# Fitting an antibody to ribosomal protein uL23

One isoleucine stands out on the target, large ribosomal subunit protein uL23 from Candidatus Roizmanbacteria: it lies on a strand where all three heavy-chain binding loops of the starting antibody Fv meet.

Target: MKINETIIAPVLTEKATNLVKKQVFMFLVNPKASKSQIREVLENLYSVKVSSVRTMTKKGKEVKRGKRMTTKKLSDQKIAFVKLKEGKLDMFPQT

Starting design: VH: QVQLVESGAEVKKPGSSVKVSCKASGGDLDNYSISWVRQAPGRGLEWMGRFFPILDEINYAQNFPGRVTITADKSTSTVYMELRSLTSDDTAVYYCARGFGYFPFDVWGQGTMVTVSS VL: AIRMTQSPSTLSASVGDRVTITCRASQTIYKVLAWYQQKPGKAPKLLIYDASNLESGVPSRFSGSGSGTEFTLTISSLQPDDFATYYCQQYNFYPPWTFGQGTRLEIK

Predicted starting complex, target first:
């Protein structure tokens, strides 16, 4: 319908960078994205082959908004842990 | 339906600064980045920098060293770009634009004309 | 930074023509390329993302192809509404994101 909304960004924290040593790459992904959608997008865009995708979801925080202090839940965050079978993701720094 | 509304046109003297605002309405920006892109009259598009709210990250283009500051007010869904030490070469239309994560810009502001003249 | 070079800089064509605009990247950007259309006094409009995917609401006469360092935008049968300036843009994961210098498509 719109722009591809599966992959949001690579996660490049120090902890995430350490996983690159094990050929595991962390991505922030759309909470509605499936493991198969994540694999398909990465393989098509970067010409890699993915051996596995694991995901975890962090629940969004609740915050108060406006004069009425109505509770608003922030969006959930979904992290994908992508292990490559073939190819490389050069955008991730090496240690 | 998301809209990005920018502040009005400005006329500035060389050596001064300008601060342009970009207010997002009609949608959630949590997974979107906001970039600033400028275009001098009759010229191409030049990326200046971006703010990415979910990562709380700001990145700047290298061709504006020390002259650009991007800030945000998350409570009002407004992003600001300040350009300092203006010269006539900074006369341009300044656009804000959003993209899902790192992906391309699907919604653009209307543009803010900044004219720098003595 | 990744340089994006478009050709031609200006293209003259008639309604009904098939036109092709080329974008070259200074290093591989895989398929991480977008095309924009811009008319005078207006903000750019996204046409194509991920090299070949058509943005919603864009006419099917527009198509994109390519990967690596060479990409094309094709308009299969030029319409009056298509006379504009076209920009390519790479958005590989690391900034800076860069635009091509533009291609102005003029009526012959």
């Amino acid at each position: 319908m719109k722009i591809n909304e599966t992959i949001i960004a690579p996660v490049l924290t120090e902890k995430a960078t350490n996983l690159v040593k094990k050929q595991v790459f962390m991505f922030l992904v759309n909470p509605k994205a499936s493991k198969s959608q994540i694999r398909e997008v990465l393989e098509n865009l970067y010409s890699v082959k993915v051996s596995s995708v694991r995901t975890m979801t962090k629940k969004g925080k609740e915050v108060k908004r406006g004069k009425r202090m109505t509770t608003k839940k922030l969006s959930d965050q979904k992290i994908a842990f992508v292990k490559l079978k073939e190819g490389k993701l050069d955008m991730f720094p090496q240690t | 339906q998301v809209q990005l509304v920018e502040s009005g046109a400005e006329v500035k003297k060389p050596g001064s600064s300008v601060k342009v605002s970009c207010k997002a309405s009609g949608g959630d920006l949590d997974n979107y980045s906001i970039s600033w892109v400028r275009q001098a009259p009759g010229r191409g598009l030049e990326w200046m920098g971006r703010f990415f709210p979910i990562l709380d990250e700001i990145n700047y283009a290298q061709n504006f060293p020390g002259r650009v500051t991007i800030t945000a007010d998350k409570s009002t869904s407004t992003v600001y770009m300040e350009l300092r030490s203006l010269t006539s070469d900074d006369t341009a239309v300044y656009y804000c634009a959003r993209g899902f994560g790192y992906f391309p810009f699907d919604v653009w502001g209307q543009g803010t004309m900044v004219t720098v003249s003595s | 930074a990744i340089r994006m070079t478009q050709s031609p800089s200006t293209l003259s064509a008639s309604v009904g023509d098939r036109v092709t605009i080329t974008c070259r990247a200074s290093q591989t950007i895989y398929k991480v390329l977008a095309w924009y259309q811009q008319k005078p006094g207006k903000a750019p409009k996204l046409l194509i993302y991920d090299a070949s995917n058509l943005e919603s609401g864009v006419p099917s006469r527009f198509s994109g192809s390519g990967s690596g360092t060479e990409f094309t935008l094709t308009i299969s049968s030029l319409q009056p509404d298509d006379f504009a300036t076209y920009y390519c843009q790479q958005y590989n994961f690391y900034p800076p994101w860069t635009f091509g210098q533009g291609t102005r498509l003029e009526i012959k």

All structures and binding outcomes here come from computer prediction, not measurement. Antibody residues are marked VH or VL and numbered sequentially along each chain; unmarked residues, such as that isoleucine, Ile8, belong to the target. Each round is compared with the working design, the best so far.

## Around Ile8 and Met91

In round 1, VH Asp28 hydrogen-bonds to Ser75, and VH Gly101 grazes Ile8. What does VH Asp28Asn + VH Gly101Ile do?

Result: Predicted binding is sharply reduced, and the swaps are dropped. The model cannot place the antibody reliably, so contacts offer no explanation. A branched side chain may not fit where glycine sat.

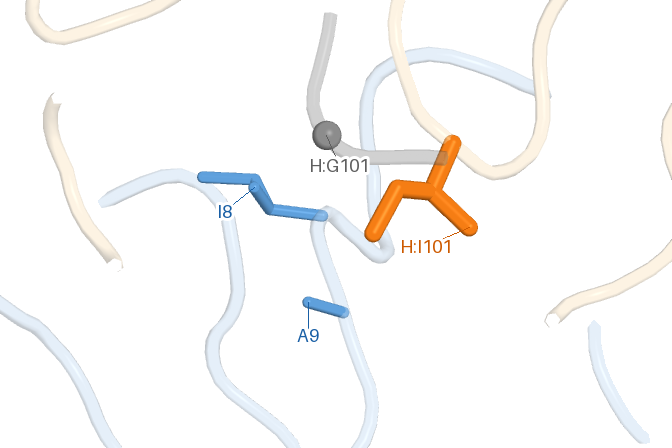
VH Gly101Ile near Ile8 and Ala9, with old side chains gray, new ones orange and target residues blue. In every panel, a dashed line is a polar contact in that particular model; only those that persist from model to model count as bonds in the text.

VH Phe52 rests against Ile8, while VL Tyr94 touches Leu12 and Met91 and hydrogen-bonds to the latter's backbone. How does round 2, VH Phe52His + VL Tyr94Lys, fare?

Result: Predicted affinity is lower, so neither stays. VH His52 only brushes Ile8, and VL Lys94 finds no stable contact. A charged tip probably suits the greasy Leu12–Met91 patch poorly.

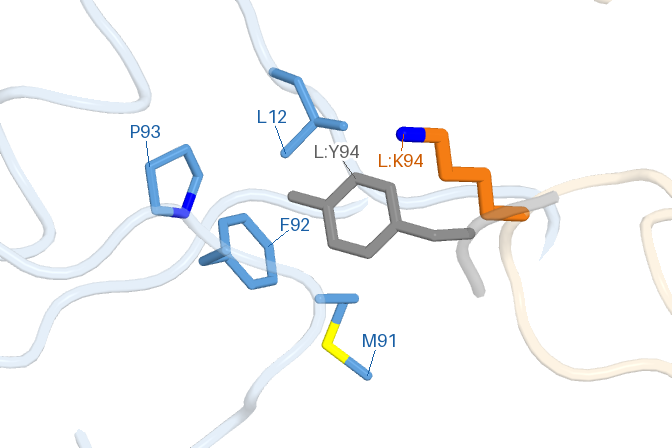
VL Tyr94Lys beside Leu12, Met91, Phe92 and Pro93.

## The N-terminal segment

Framework residue VL Tyr49 lies against Ile3 and Asn4, and VL Glu55 skims Lys2. What follows from VL Tyr49Asp + VL Glu55Leu in round 3?

Result: The pair is predicted to destabilize the complex and is discarded. VL Asp49 hardly reaches Asn4, and VL Leu55 has no lasting contact. Losing the ring's broad surface may be the cost.

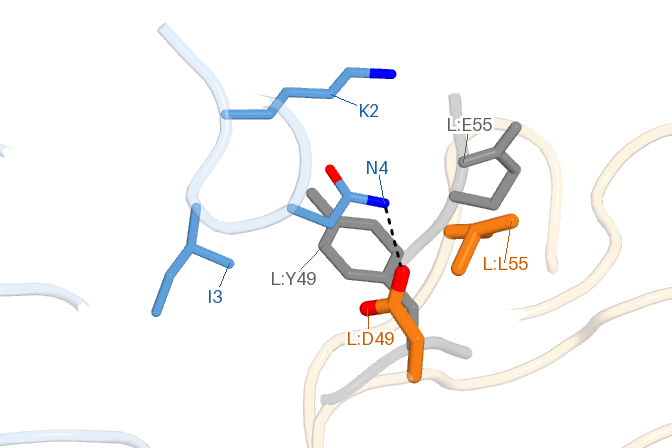
VL Tyr49Asp + VL Glu55Leu near Lys2, Ile3 and Asn4.

VH Phe103 bridges Ile7 and Leu45. Round 4 changes it along with the glutamate near Lys2: how does VH Phe103Tyr + VL Glu55Lys turn out?

Result: Predicted binding is reduced, and the working design stands. VH Tyr103 touches Asn4 and Ile7 but leaves Leu45, while VL Lys55 engages nothing consistently. The hydroxyl may be unwelcome between nonpolar residues, or the lost negative charge may matter.

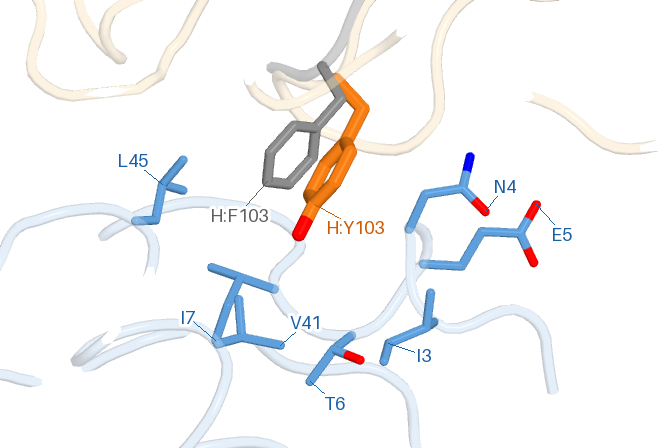
VH Phe103Tyr among Asn4, Ile7 and Leu45.

## The helix at Tyr46

VL Val32 touches Tyr46, and VL Phe93 spans Ile7, Pro10, Phe27, Tyr46 and Met91. What about round 5's VL Val32Leu + VL Phe93Pro?

Result: Predicted binding is essentially unchanged, and the pair is not kept. VL Pro93 retains only Pro10 and Met91, but VL Leu32 adds Leu45, which may compensate.

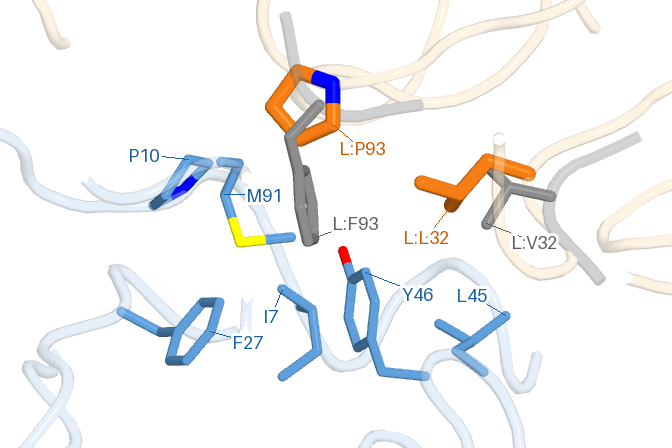
VL Val32Leu + VL Phe93Pro near Pro10, Phe27, Leu45, Tyr46 and Met91.

## Either side of the Ile8 strand

VH Asn31 meets only Ile8, and VH Pro104 has no regular partner. What comes of VH Asn31Tyr + VH Pro104Tyr in round 6?

Result: Predicted affinity is higher, and both join the working design. VH Tyr31 covers Ile8, Pro31 and Ser75 and hydrogen-bonds to the Asp76 backbone; VH Tyr104 hydrogen-bonds to Asn4. Longer reach could explain the gain, though neither swap can claim it alone.

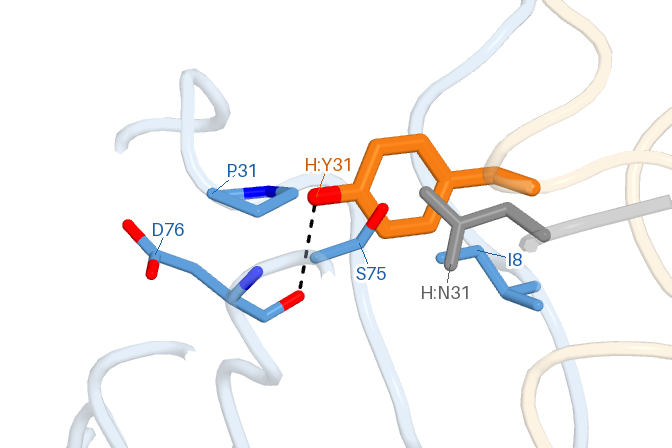
VH Asn31Tyr with Ile8, Pro31, Ser75 and Asp76.

VH Phe100 sits against Glu5, Ile7, Ile8 and Asn30, whereas VL Pro95 makes no steady contact. How does round 7, VH Phe100Trp + VL Pro95Ser, compare?

Result: The swaps are predicted to stabilize the complex and are carried forward. VH Trp100 still covers Glu5, Ile8 and Asn30 and adds hydrogen bonds to the Glu5 and Ile7 backbone. Its ring NH, a donor phenylalanine lacks, plausibly helps, although VL Ser95 could act indirectly without touching the target.

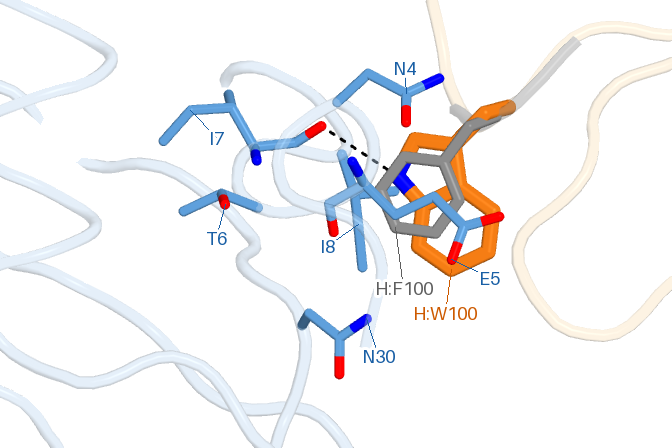
VH Phe100Trp beside Glu5, Ile7, Ile8 and Asn30.

## Pro10 and the C-terminal loop

VH Tyr102 pairs backbone to backbone with Ile8 and touches Ala9 and Pro10. VL Tyr94 now contacts Pro10, Leu12, Met91, Phe92 and Pro93. What does round 8 bring with VH Tyr102Val + VL Tyr94Phe?

Result: Predicted affinity holds about level, and neither is adopted. VH Val102 loses Pro10 but keeps the backbone bond, which needs no particular side chain. VL Phe94 keeps the same partners, suggesting the hydroxyl is dispensable.

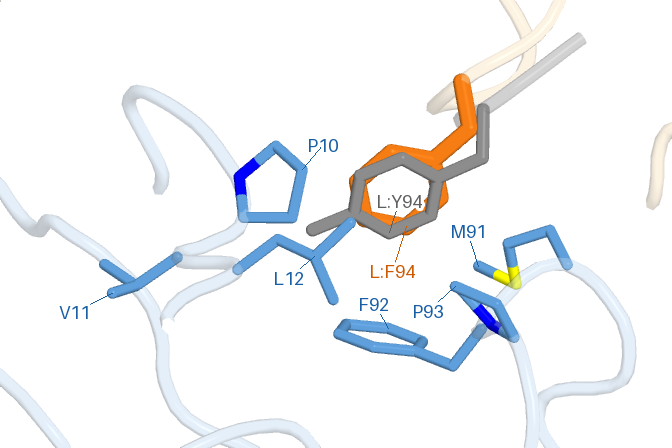
VL Tyr94Phe against Pro10, Leu12, Met91, Phe92 and Pro93.

VL Tyr30 lies on Tyr46 and Met91, with VL Tyr94 on its nonpolar patch nearby. What is the effect of VL Tyr30Arg + VL Tyr94Thr in round 9?

Result: Predicted binding is reduced, so both tyrosines remain. VL Arg30 gains a salt bridge to Asp90 and hydrogen bonds to the Tyr46 and Lys88 backbone, but VL Thr94 reaches only Met91. The polar gains apparently cannot repay the lost packing.

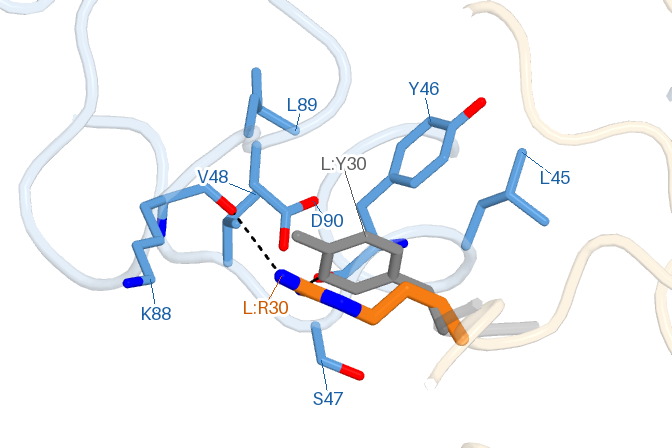
VL Tyr30Arg near Tyr46, Lys88 and Asp90.

VH Phe52 now touches Ile8, Ala9 and Leu28, and VL Tyr94 still covers the patch around Met91. Where does round 10, VH Phe52Leu + VL Tyr94Phe, lead?

Result: Predicted binding is improved, and both enter the working design. VL Phe94 preserves the patch contacts, VH Leu52 only grazes Ile8 and Ala9, and neighbouring VH Ile54 picks up Leu28. These contacts do not clearly explain the gain, and the same VL swap gave none in round 8 with a different partner.

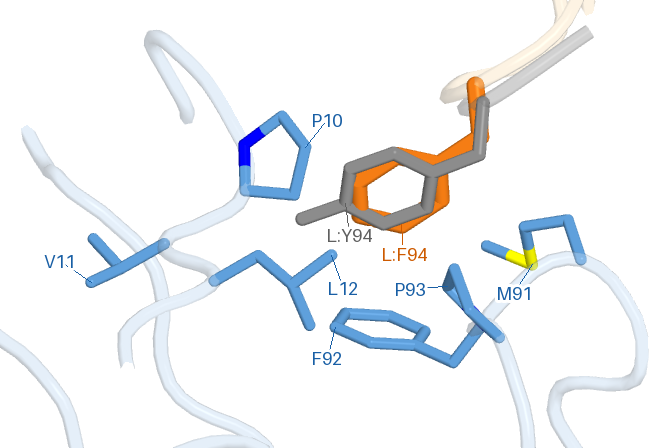
VL Tyr94Phe with Pro10, Leu12 and Met91 through Pro93.

VH Tyr102 holds the Ile8 backbone and touches Ala9; VL Phe94 covers Pro10, Leu12 and Met91 through Pro93. How does VH Tyr102Arg + VL Phe94Trp do in round 11?

Result: Predicted affinity is lower, and the pair is set aside. VH Arg102 keeps both contacts. VL Trp94 hydrogen-bonds to the Met91 backbone but loses Pro93, and adjacent VL Phe93 loses Phe27 and Met91. The larger ring may crowd its neighbour, though the new charge could also be responsible.

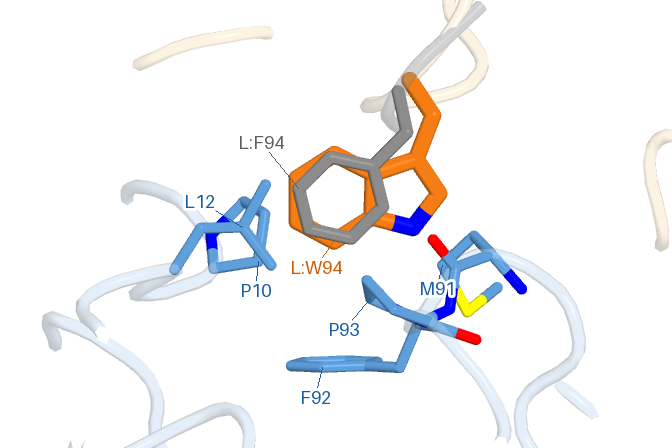
VL Phe94Trp beside Pro10, Leu12, Met91, Phe92 and Pro93.

## Ser75 and across the site

VH Asp30 touches and hydrogen-bonds to Ser75, and VH Tyr104 bonds to Asn4. What happens in round 12, with VH Asp30Thr + VH Tyr104Asn?

Result: Predicted binding stays about the same, and the working design is retained. VH Thr30 just skims Ser75, VH Asn104 has no steady partner, and VH Tyr31 lets go of Ser75 and Asp76. These peripheral bonds seem to contribute little, perhaps because water can replace them.

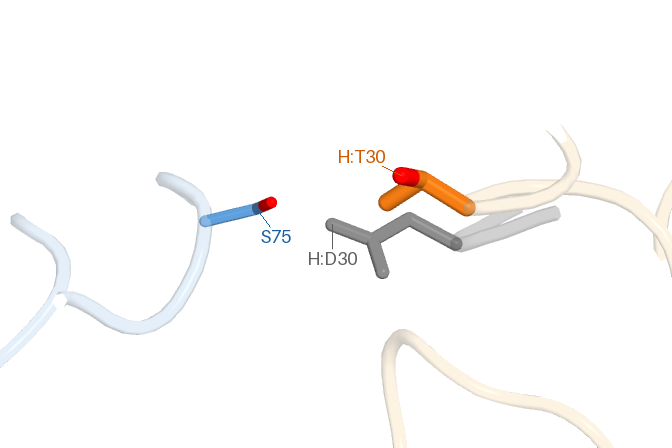
VH Asp30Thr next to Ser75.

With VH Asp30 on Ser75 and VL Phe94 on the Met91 patch, what does round 13's VH Asp30Lys + VL Phe94Leu yield?

Result: Predicted affinity is effectively unchanged, and neither is taken up. VH Lys30 scarcely meets Ser75, while VL Leu94 keeps every partner except Pro93. The patch appears to need nonpolar bulk, not necessarily a ring.

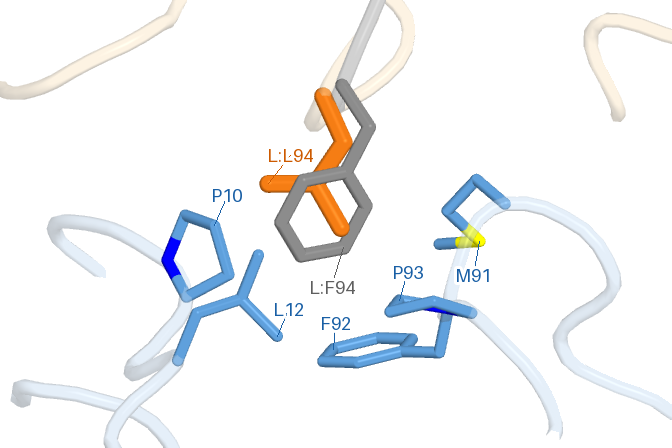
VL Phe94Leu among Pro10, Leu12, Met91, Phe92 and Pro93.

VL Val32 rests on Tyr46, and VL Tyr49 on Asn4. How does the complex respond to VL Val32Arg + VL Tyr49Asn in round 14?

Result: The swaps are predicted to destabilize it severely and are dropped. Both new residues make only glancing contact, and Leu45 loses its backbone bond to VL Lys31 and its packing with VL Asp50. The light chain's hold on the helix seems to loosen, through either swap or both.

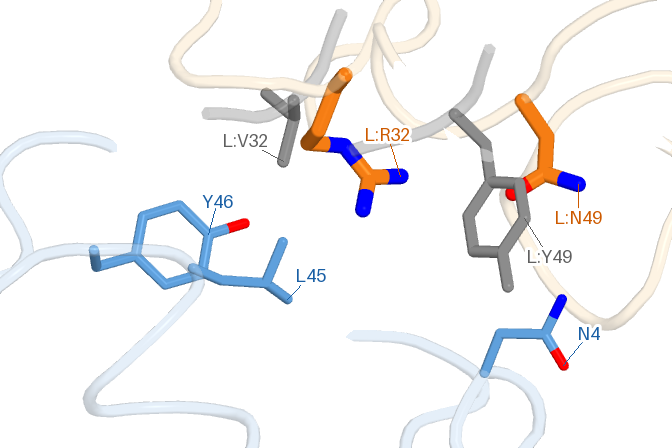
VL Val32Arg + VL Tyr49Asn near Asn4, Leu45 and Tyr46.

VH Tyr31 reaches Ile8, Pro31, Ser75 and Asp76. VL Lys31 hydrogen-bonds to Asn44 and holds Leu45 by packing and a backbone bond. What does VH Tyr31Leu + VL Lys31Arg change in round 15?

Result: Predicted binding is about unchanged, so the pair is left out. VH Leu31 keeps only Ile8, and VL Arg31 keeps Leu45 but loses Asn44. The retained contacts may be the ones that matter.

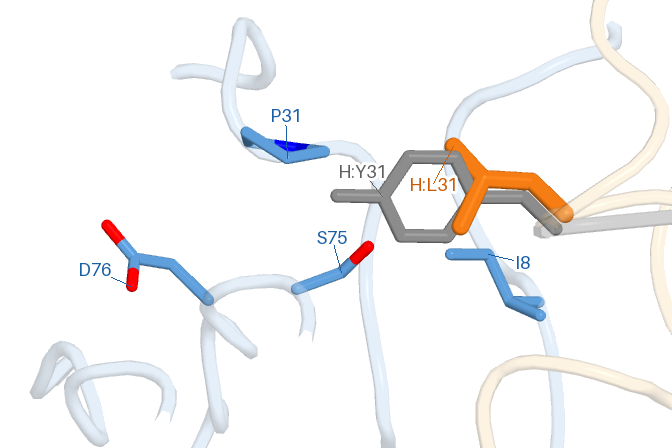
VH Tyr31Leu with Ile8, Pro31, Ser75 and Asp76.

## What the target wants

The best design comes from round 10 and carries VH Asn31Tyr + VH Phe52Leu + VH Phe100Trp + VH Pro104Tyr + VL Tyr94Phe + VL Pro95Ser. Its interface is confidently modelled, and its predicted affinity is much higher than the starting design's.

Final design: VH: QVQLVESGAEVKKPGSSVKVSCKASGGDLDYYSISWVRQAPGRGLEWMGRFLPILDEINYAQNFPGRVTITADKSTSTVYMELRSLTSDDTAVYYCARGWGYFYFDVWGQGTMVTVSS VL: AIRMTQSPSTLSASVGDRVTITCRASQTIYKVLAWYQQKPGKAPKLLIYDASNLESGVPSRFSGSGSGTEFTLTISSLQPDDFATYYCQQYNFFSPWTFGQGTRLEIK

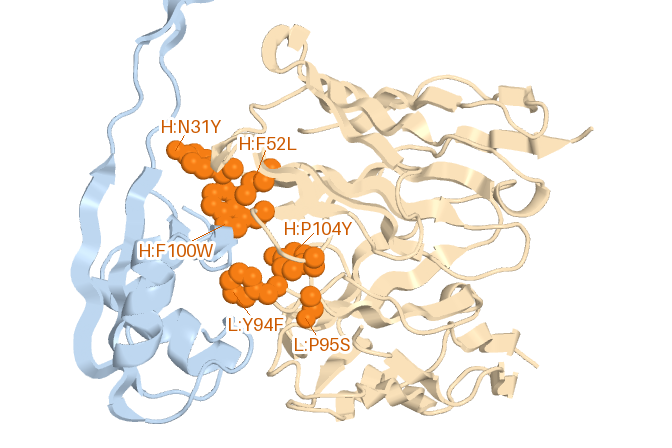
The whole final complex, with the target pale blue, the antibody pale orange and side chains that differ from the start as orange spheres.

The predictions favor nonpolar packing anchored by backbone hydrogen bonds, with the caveat that every swap was tested in a pair. Around Ile7 and Ile8, they favor tryptophan at VH 100, phenylalanine at VH 103, tyrosine or leucine at VH 31, leucine at VH 52, and tyrosine or valine at VH 102, whose backbone pairs with the strand. The Met91 patch suits phenylalanine, tyrosine or leucine at VL 94. The Leu45–Tyr46 helix suits a modest nonpolar residue at VL 32 and a backbone bond from VL 31, with tyrosines at VL 30 and VL 49 on either side. VH 30 and VH 104 look permissive.

The predictions argue against lysine, threonine or tryptophan at VL 94, small polar residues at VL 49, arginine at VL 32 and bulk at VH 101. Above all, they discourage giving up nonpolar packing for new polar contacts.